User: Here are a universal stress protein from a candidate division WOR-3 bacterium and a 68-residue minibinder.

Target: MIQRILLAINDPTRFRTIARWTIELAASCSAHLLVVYFLPDGNLMANISQTELKNKKIRKNSSQEEIAWQVLYHIEDEAFEQNVRISLIIETGEQFERLKELCNSYQIDLLVVSAESSQNVEKLIQYSPKPVIFFKSDKEV

Starting binder: NEIEFDDDADLGIIIAGKDEELLQQLKEFAKRLLEIFFDEDIDIEIRLVNPNGRILTVKLKRKRRRRR

Backbone model:
């Protein structure tokens, strides 16, 4: 029985089709939908000196978090329209390991990711602790 | 064994897991949602992958209207 579905998003321009499809799936299963947005690679932060941090040159991370919340709130609005319970999460770090941790921590029954933006498709297929759906669409709704 | 979508399909779903019964259930959900979600004559590919077993590919087209 699928009670909790985790949807992973990392592209603010290509999320609507997979999110709408996943919301419909959660509604069909009467499942709780959790959505995680992965912020861009943190290597930029690792390469920034302390002087650059003082000079406020790292506002990009604030802007990226603002974009992430805009995406997440959009998905939340659509979930509310279909009476789907939803929780919103922002994450950083290596996507495969974080997804495994989230699946265990939140007792996820099904993971949904974009085939085009997932970095470790073969690892997810082979080693994901839960079933995984990879979604690809050439069309956005 | 590379996992990739057919470039000609408009929509693609890969369902991966070790429980064959659950894969079949998810396949049926995916089929219904894709057919309802897009009200067009489109090519849909669904692929089931069990890392311990076989890969199964299912291709769907919407029903054609009967000719008069």
């Amino acid at each position: 029985m699928i009670q909790r579905i985790l949807l992973a998003i990392n592209d603010p321009t290509r999320f609507r089709t997979i999110a709408r499809w996943t919301i419909e799936l959660a509604a069909s299963c009467s499942a709780h939908l959790l959505v995680v947005y992965f912020l861009p690679d943190g290597n930029l932060m690792a390469n920034i000196s302390q002087t650059e941090l003082k000079n406020k040159k790292i506002r990009k991370n604030s802007s990226q978090e603002e974009i992430a919340w805009q995406v997440l709130y959009h998905i939340e609005d659509e979930a509310f329209e279909q009476n789907v319970r939803i929780s919103l999460i922002i994450e950083t770090g290596e996507q495969f390991e974080r997804l495994k941790e989230l699946c265990n921590s939140y007792q996820i029954d099904l993971l949904v990711v974009s085939a085009e933006s997932s970095q470790n498709v073969e690892k997810l297929i082979q080693y994901s602790p839960k079933p995984v759906i990879f979604f690809k669409s050439d069309k956005e709704v | 064994n590379e996992i990739e979508f057919d470039d000609d399909a408009d929509l693609g779903i890969i369902i991966a897991g070790k429980d064959e019964e659950l894969l079949q259930q998810l396949k049926e959900f995916a089929k219904r949602l894709l057919e309802i979600f897009f009200d067009e004559d489109i090519d849909i590919e669904i692929r089931l992958v069990n890392p311990n077993g076989r890969i199964l590919t299912v291709k769907l087209k919407r029903k054609r209207r009967r000719r008069r």

Where do they meet?

Reply: The binder's first strand pairs with the target strand around Val132 to Lys136, and its first helix lies against the target helix bearing Trp21 and Leu25. All structures and binding effects here are computational estimates, not measurements. The starting binder is our initial working design.

User: Is A9P+I14K tolerated without loss of affinity?

Reply: No, predicted affinity falls sharply, and the variant cannot be placed reliably on the target. Binder Ile14 normally rests against target Phe134, sharing backbone hydrogen bonds with it, while loop residue Ala9 only grazes target Lys136 and Asp138. A charge beside that aromatic ring is a plausible cause, though proline could also distort the loop.

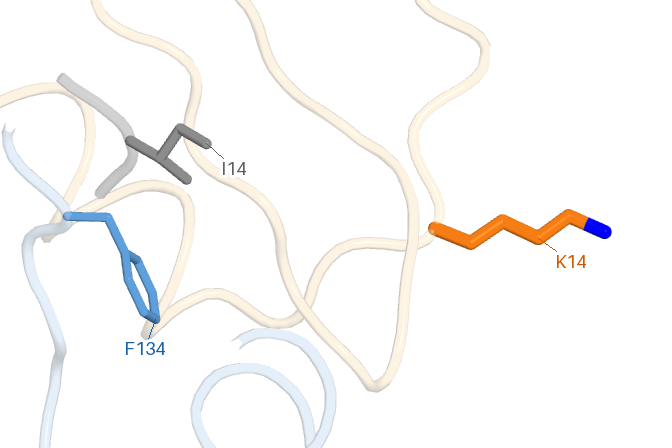
I14K near target Phe134, with the variant laid onto the earlier pose: old side chain gray, new one orange, target residues blue. Dashes in these pictures mark polar contacts in a single prediction; the text goes by what most predictions agree on, which may be fewer bonds.

User: I only have budget for variants that improve binding. Does L34G qualify?

Reply: It doesn't; predicted binding goes down. Leu34, in the binder's helix, brushes target Trp21 and Phe135, and glycine keeps no steady contact. Glycine may loosen the helix, and binder Asp10 also ends up near the similarly charged target Asp138.

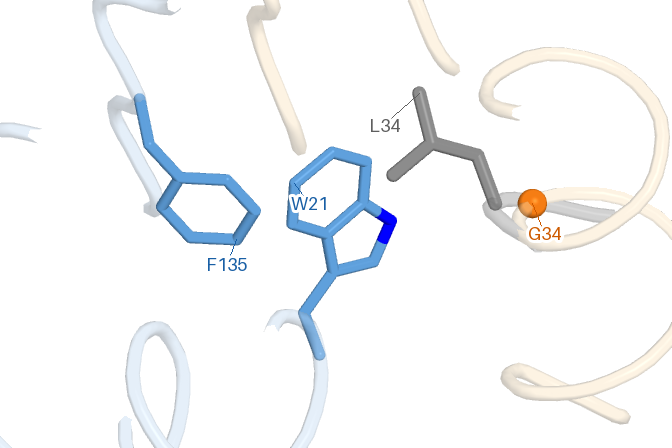
L34G with target Trp21 and Phe135.

User: Would I3V+F37Y be a step backward for this binder?

Reply: Yes, modelled binding worsens. In the binder's opening loop, valine touches target Ile125 just as Ile3 does. Phe37, just past the binder's helix, nestles against target Arg20, Trp21 and Val141, but tyrosine loses that hold. Its hydroxyl may fit poorly there, although the two replacements aren't separated.

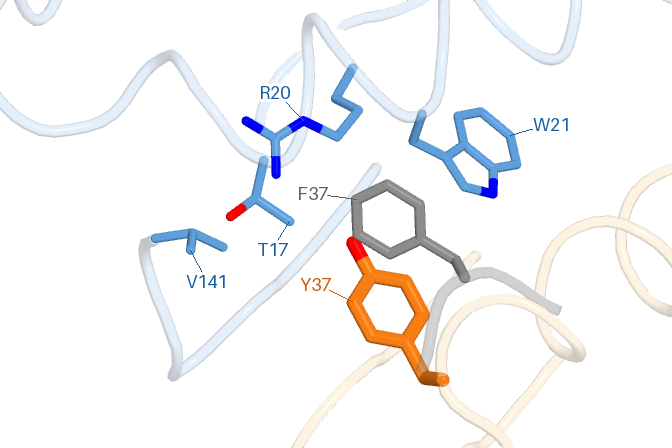
F37Y with target Thr17, Arg20, Trp21 and Val141.

User: What is the net effect on binding when the working design takes on A9E?

Reply: A predicted net loss. Where binder Ala9 makes only glancing contact, glutamate gains a hydrogen bond to target Lys136 involving the backbone. However, binder Asp10 moves close to target Asp138. Repulsion around this already acidic loop may outweigh the new bond.

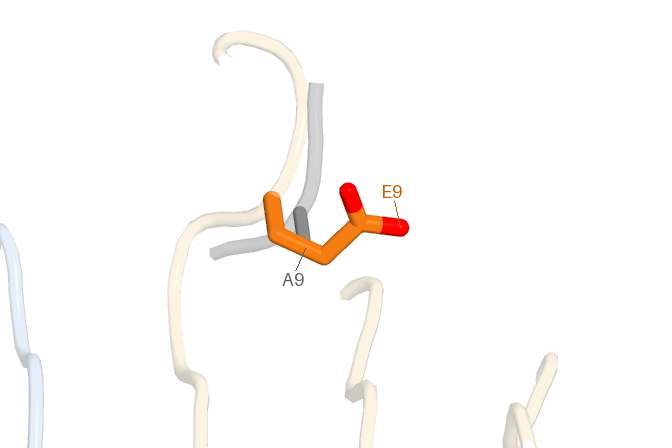
A9E, with no target residue close enough to be drawn.

User: Would the L26K+A30L variant bind more weakly than the working design, or more strongly?

Reply: Much more weakly, by the prediction, with no dependable bound arrangement. Both positions lie in the binder's helix, where Leu26 meets target Ile2 and Leu110, and Ala30 just reaches target Trp21. Lysine could bury a charge in a greasy patch, and leucine could crowd the tryptophan. Either might be responsible.

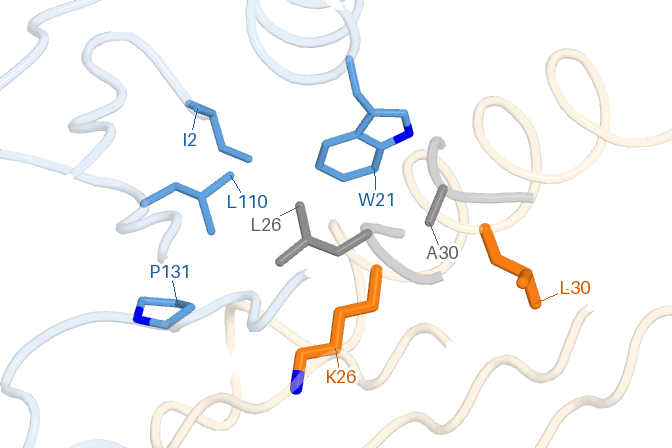
L26K+A30L laid onto the earlier pose, with target Ile2, Trp21, Leu110 and Pro131.

User: Would G12N leave the binder binding any differently?

Reply: Yes, it is predicted to bind far more strongly, and it becomes the working design. Position 12, in the binder's pairing strand, keeps its backbone hydrogen bonding with target Lys136. The changes come elsewhere: binder Asp10 gains target Lys139, and binder Leu26 gains target Leu25 and Ile133, while some contacts go, including that of binder Ile13 with target Trp21. Glycine is very flexible, so replacing it may steady the strand and reseat the interface.

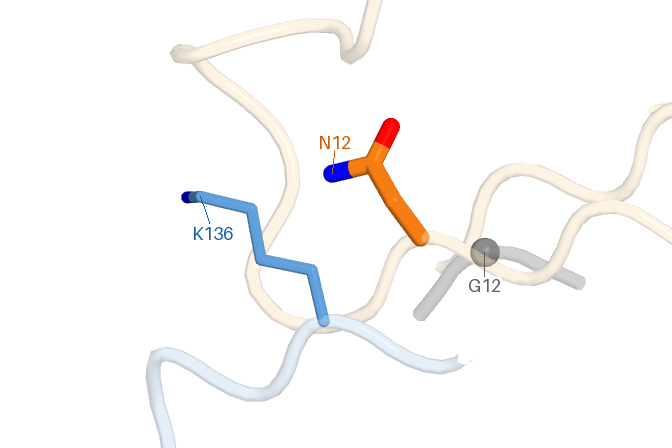
G12N with target Lys136.

User: Can this new working design tolerate A30S+F37I?

Reply: No, predicted affinity is lost. Binder Phe37 now lies against target Thr17 and the tail from Lys139 to Val141, whereas isoleucine sits by target Arg20 and Trp21. Binder Ser30 touches Trp21 more than alanine does, but binder Phe29 loses its backbone hydrogen bond to that residue. Giving up the tail may be costly, though serine could contribute too.

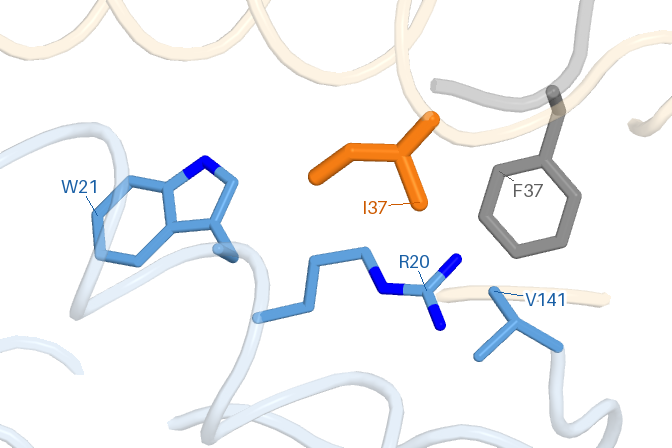
F37I with target Arg20, Trp21 and Val141, the old binder laid onto the new pose.

User: Does F37I+R68Q earn a place in my budget for better binders?

Reply: It doesn't; computed binding goes down. The binder's terminal residue has no lasting target contact as either arginine or glutamine. Binder Ile37 again leaves the target's tail for Arg20 and Trp21. Neighboring binder Phe38 picks up target Thr17 and Val141, apparently without making up the difference.

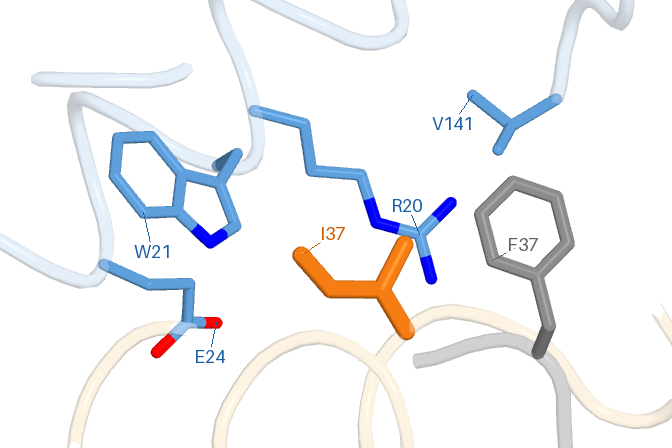
F37I with target Arg20, Trp21, Glu24 and Val141, the old binder laid onto the new pose.

User: Would G17S be a step backward?

Reply: Yes, binding is expected to worsen. Gly17, in the loop after the binder's pairing strand, skims target Pro131, and serine makes fuller contact. Yet farther away, binder Phe29 loses its hydrogen bond to target Trp21, and binder Phe37 loses target Lys139. The loop may need glycine's backbone freedom or small size to keep the helix positioned.

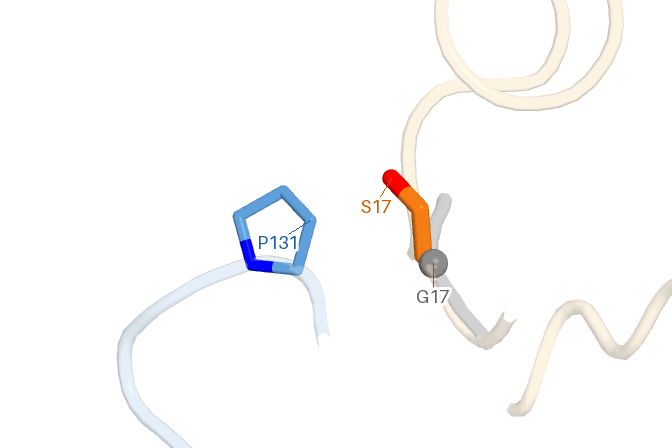
G17S with target Pro131.

User: What is the net effect of F37I alone?

Reply: A net loss in predicted binding. Binder Ile37 trades target Thr17 and the tail for target Arg20, Trp21 and Glu24, and binder Leu26 loses target Leu25 and Ile133. This replacement is therefore enough to set the design back unaided. The shorter, branched side chain probably cannot cover the surface that phenylalanine's flat ring does.

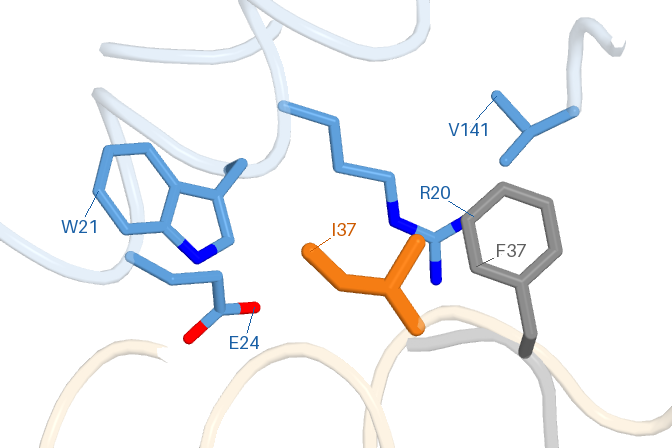
F37I with target Arg20, Trp21, Glu24 and Val141, the old binder laid onto the new pose.

User: Would N12M+I36A bind more weakly than the working design, or more strongly?

Reply: Far more weakly, according to the prediction. Binder Met12 retains the backbone pairing with target Lys136, but the contacts gained with G12N disappear. Ile36, late in the binder's helix, leans on target Arg20, Trp21 and Glu24, and alanine holds none of them. That lost packing is a likely contributor, but methionine's share is unknown.

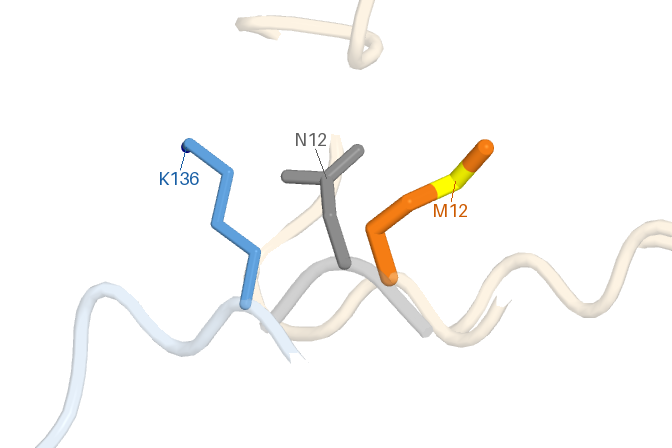
N12M with target Lys136.

User: Would F5N make the binder bind any differently?

Reply: No, essentially no differently in the prediction, so Phe5 stays. From the binder's opening loop, it touches target Ala115, Ser117, Ser118, Val121 and Lys136, while asparagine has no persistent contact. That extensive-looking patch seems to add little.

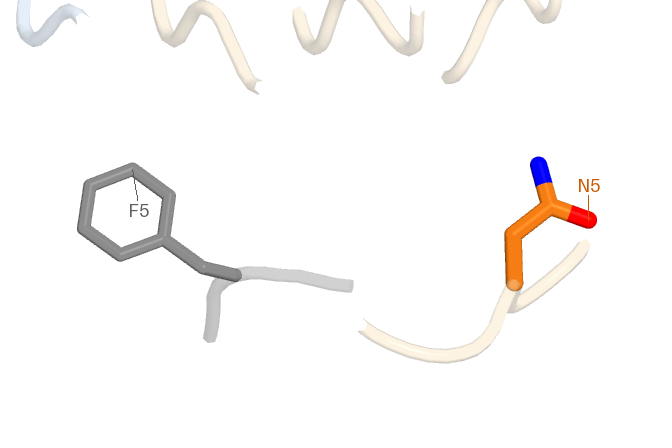
F5N, the old binder laid onto the new pose, with no target residue close enough to be drawn.

User: Is D7S+I14D tolerated without loss of affinity?

Reply: No, predicted affinity drops steeply, and no convincing complex emerges. Asp7, in the binder's loop, is only in faint contact with target Lys136 and Asp138, whereas binder Ile14 sits against target Phe134. Both charges tried at position 14 accompany a large loss, suggesting that it needs a nonpolar side chain, though neither appears alone.

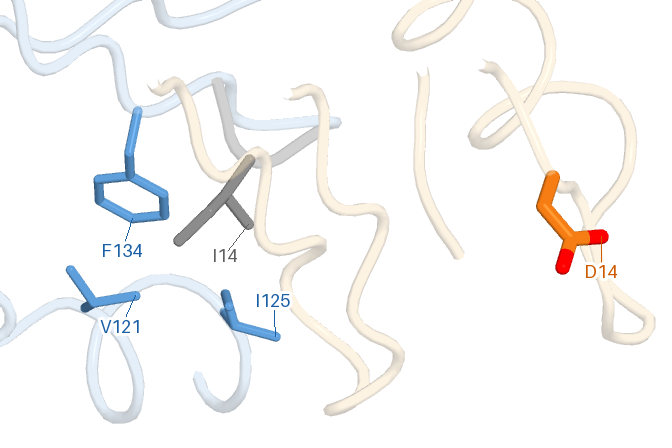
I14D laid onto the earlier pose, with target Val121, Ile125 and Phe134.

User: If I pay only for improved binding, does N12Q qualify?

Reply: It doesn't; predicted binding is flat, so Asn12 stays. Glutamine preserves the backbone pairing with target Lys136, and binder Ile42 gains a contact with target Lys139. Since both amides perform alike, the earlier gain probably owes more to removing glycine than to asparagine's exact shape.

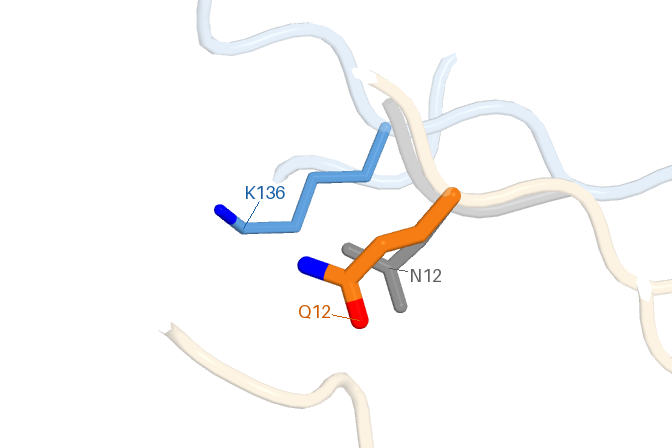
N12Q with target Lys136.

User: Would L11Y be a step backward?

Reply: Yes, a large one in modelled binding. Leu11, in the binder's pairing strand, touches target Thr17 and Ser137, and tyrosine adds target Phe135 and Lys139. Meanwhile, binder Phe29 loses target Ser28 and its hydrogen bond to target Trp21, and binder Ile36 also loses Trp21. The bulky ring may gain local contact by displacing the helix.

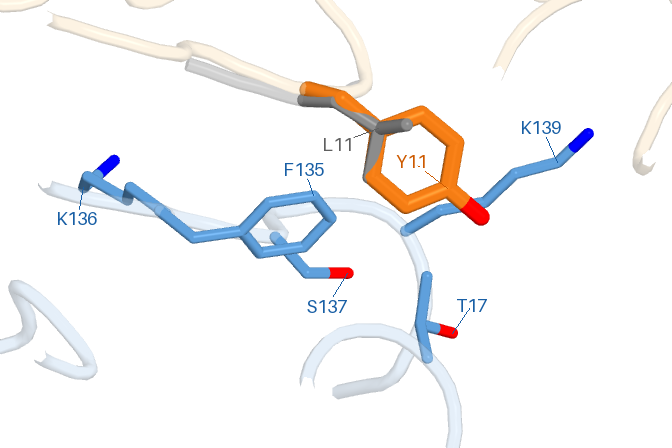
L11Y with target Thr17, Phe135, Lys136, Ser137 and Lys139.

User: What is the net effect on binding of E2K+L11I?

Reply: A predicted net gain, making this the working design. Binder Ile11 keeps target Ser137 and swaps target Thr17 for Phe135; isoleucine is compact and generally suits strands. Binder Lys2, like the glutamate before it, hardly reaches target Glu122, but the charge reversal may ease repulsion, and binder Ile3 now meets that residue. Neither replacement can be credited separately.

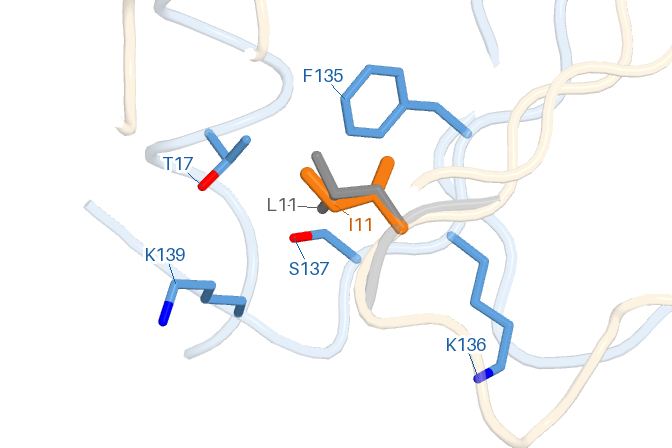
L11I with target Thr17, Phe135, Lys136, Ser137 and Lys139.

User: Which design comes out best overall?

Reply: The one carrying E2K+L11I+G12N, with a confidently modelled interface and far better predicted binding than the start.

Its sequence: NKIEFDDDADINIIIAGKDEELLQQLKEFAKRLLEIFFDEDIDIEIRLVNPNGRILTVKLKRKRRRRR

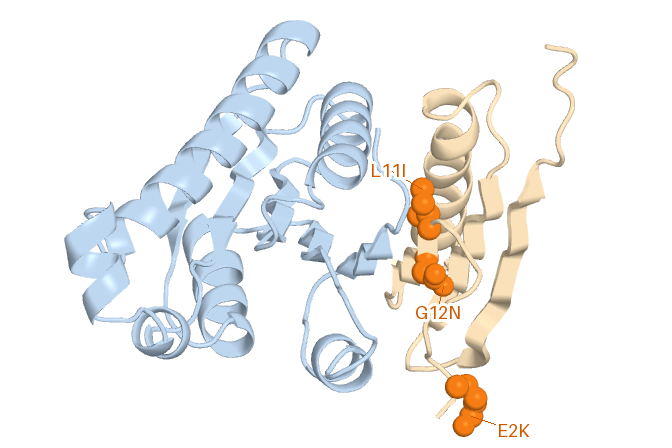
The final complex, target pale blue and binder pale orange, with side chains that differ from the start as orange spheres.

User: What does this target want from a binder?

Reply: The predictions favor a steady strand whose backbone at binder positions 12, 14 and 16 pairs with target Lys136, Phe134 and Val132. They prefer asparagine or glutamine to glycine at 12, a compact aliphatic side chain at 11 and, apparently, a nonpolar one at 14.

Beside that strand, the favored design covers the target surface around Trp21 and Leu25 with hydrophobic binder residues Leu26, Phe29, Leu33 and Ile36, while binder Phe37 reaches the target's tail. Binder Arg32 and Glu40 form salt bridges with target Glu24 and Lys139, though neither position is varied here.

The predictions argue against glutamate at binder position 9, tyrosine at 11, serine for Gly17, glycine at 34 and isoleucine at 37. On evidence from paired replacements only, they also disfavor charges at 14 or 26, alanine at 36 and tyrosine at 37. Extra contact at one position is worth seeking only if the strand and helix both stay seated.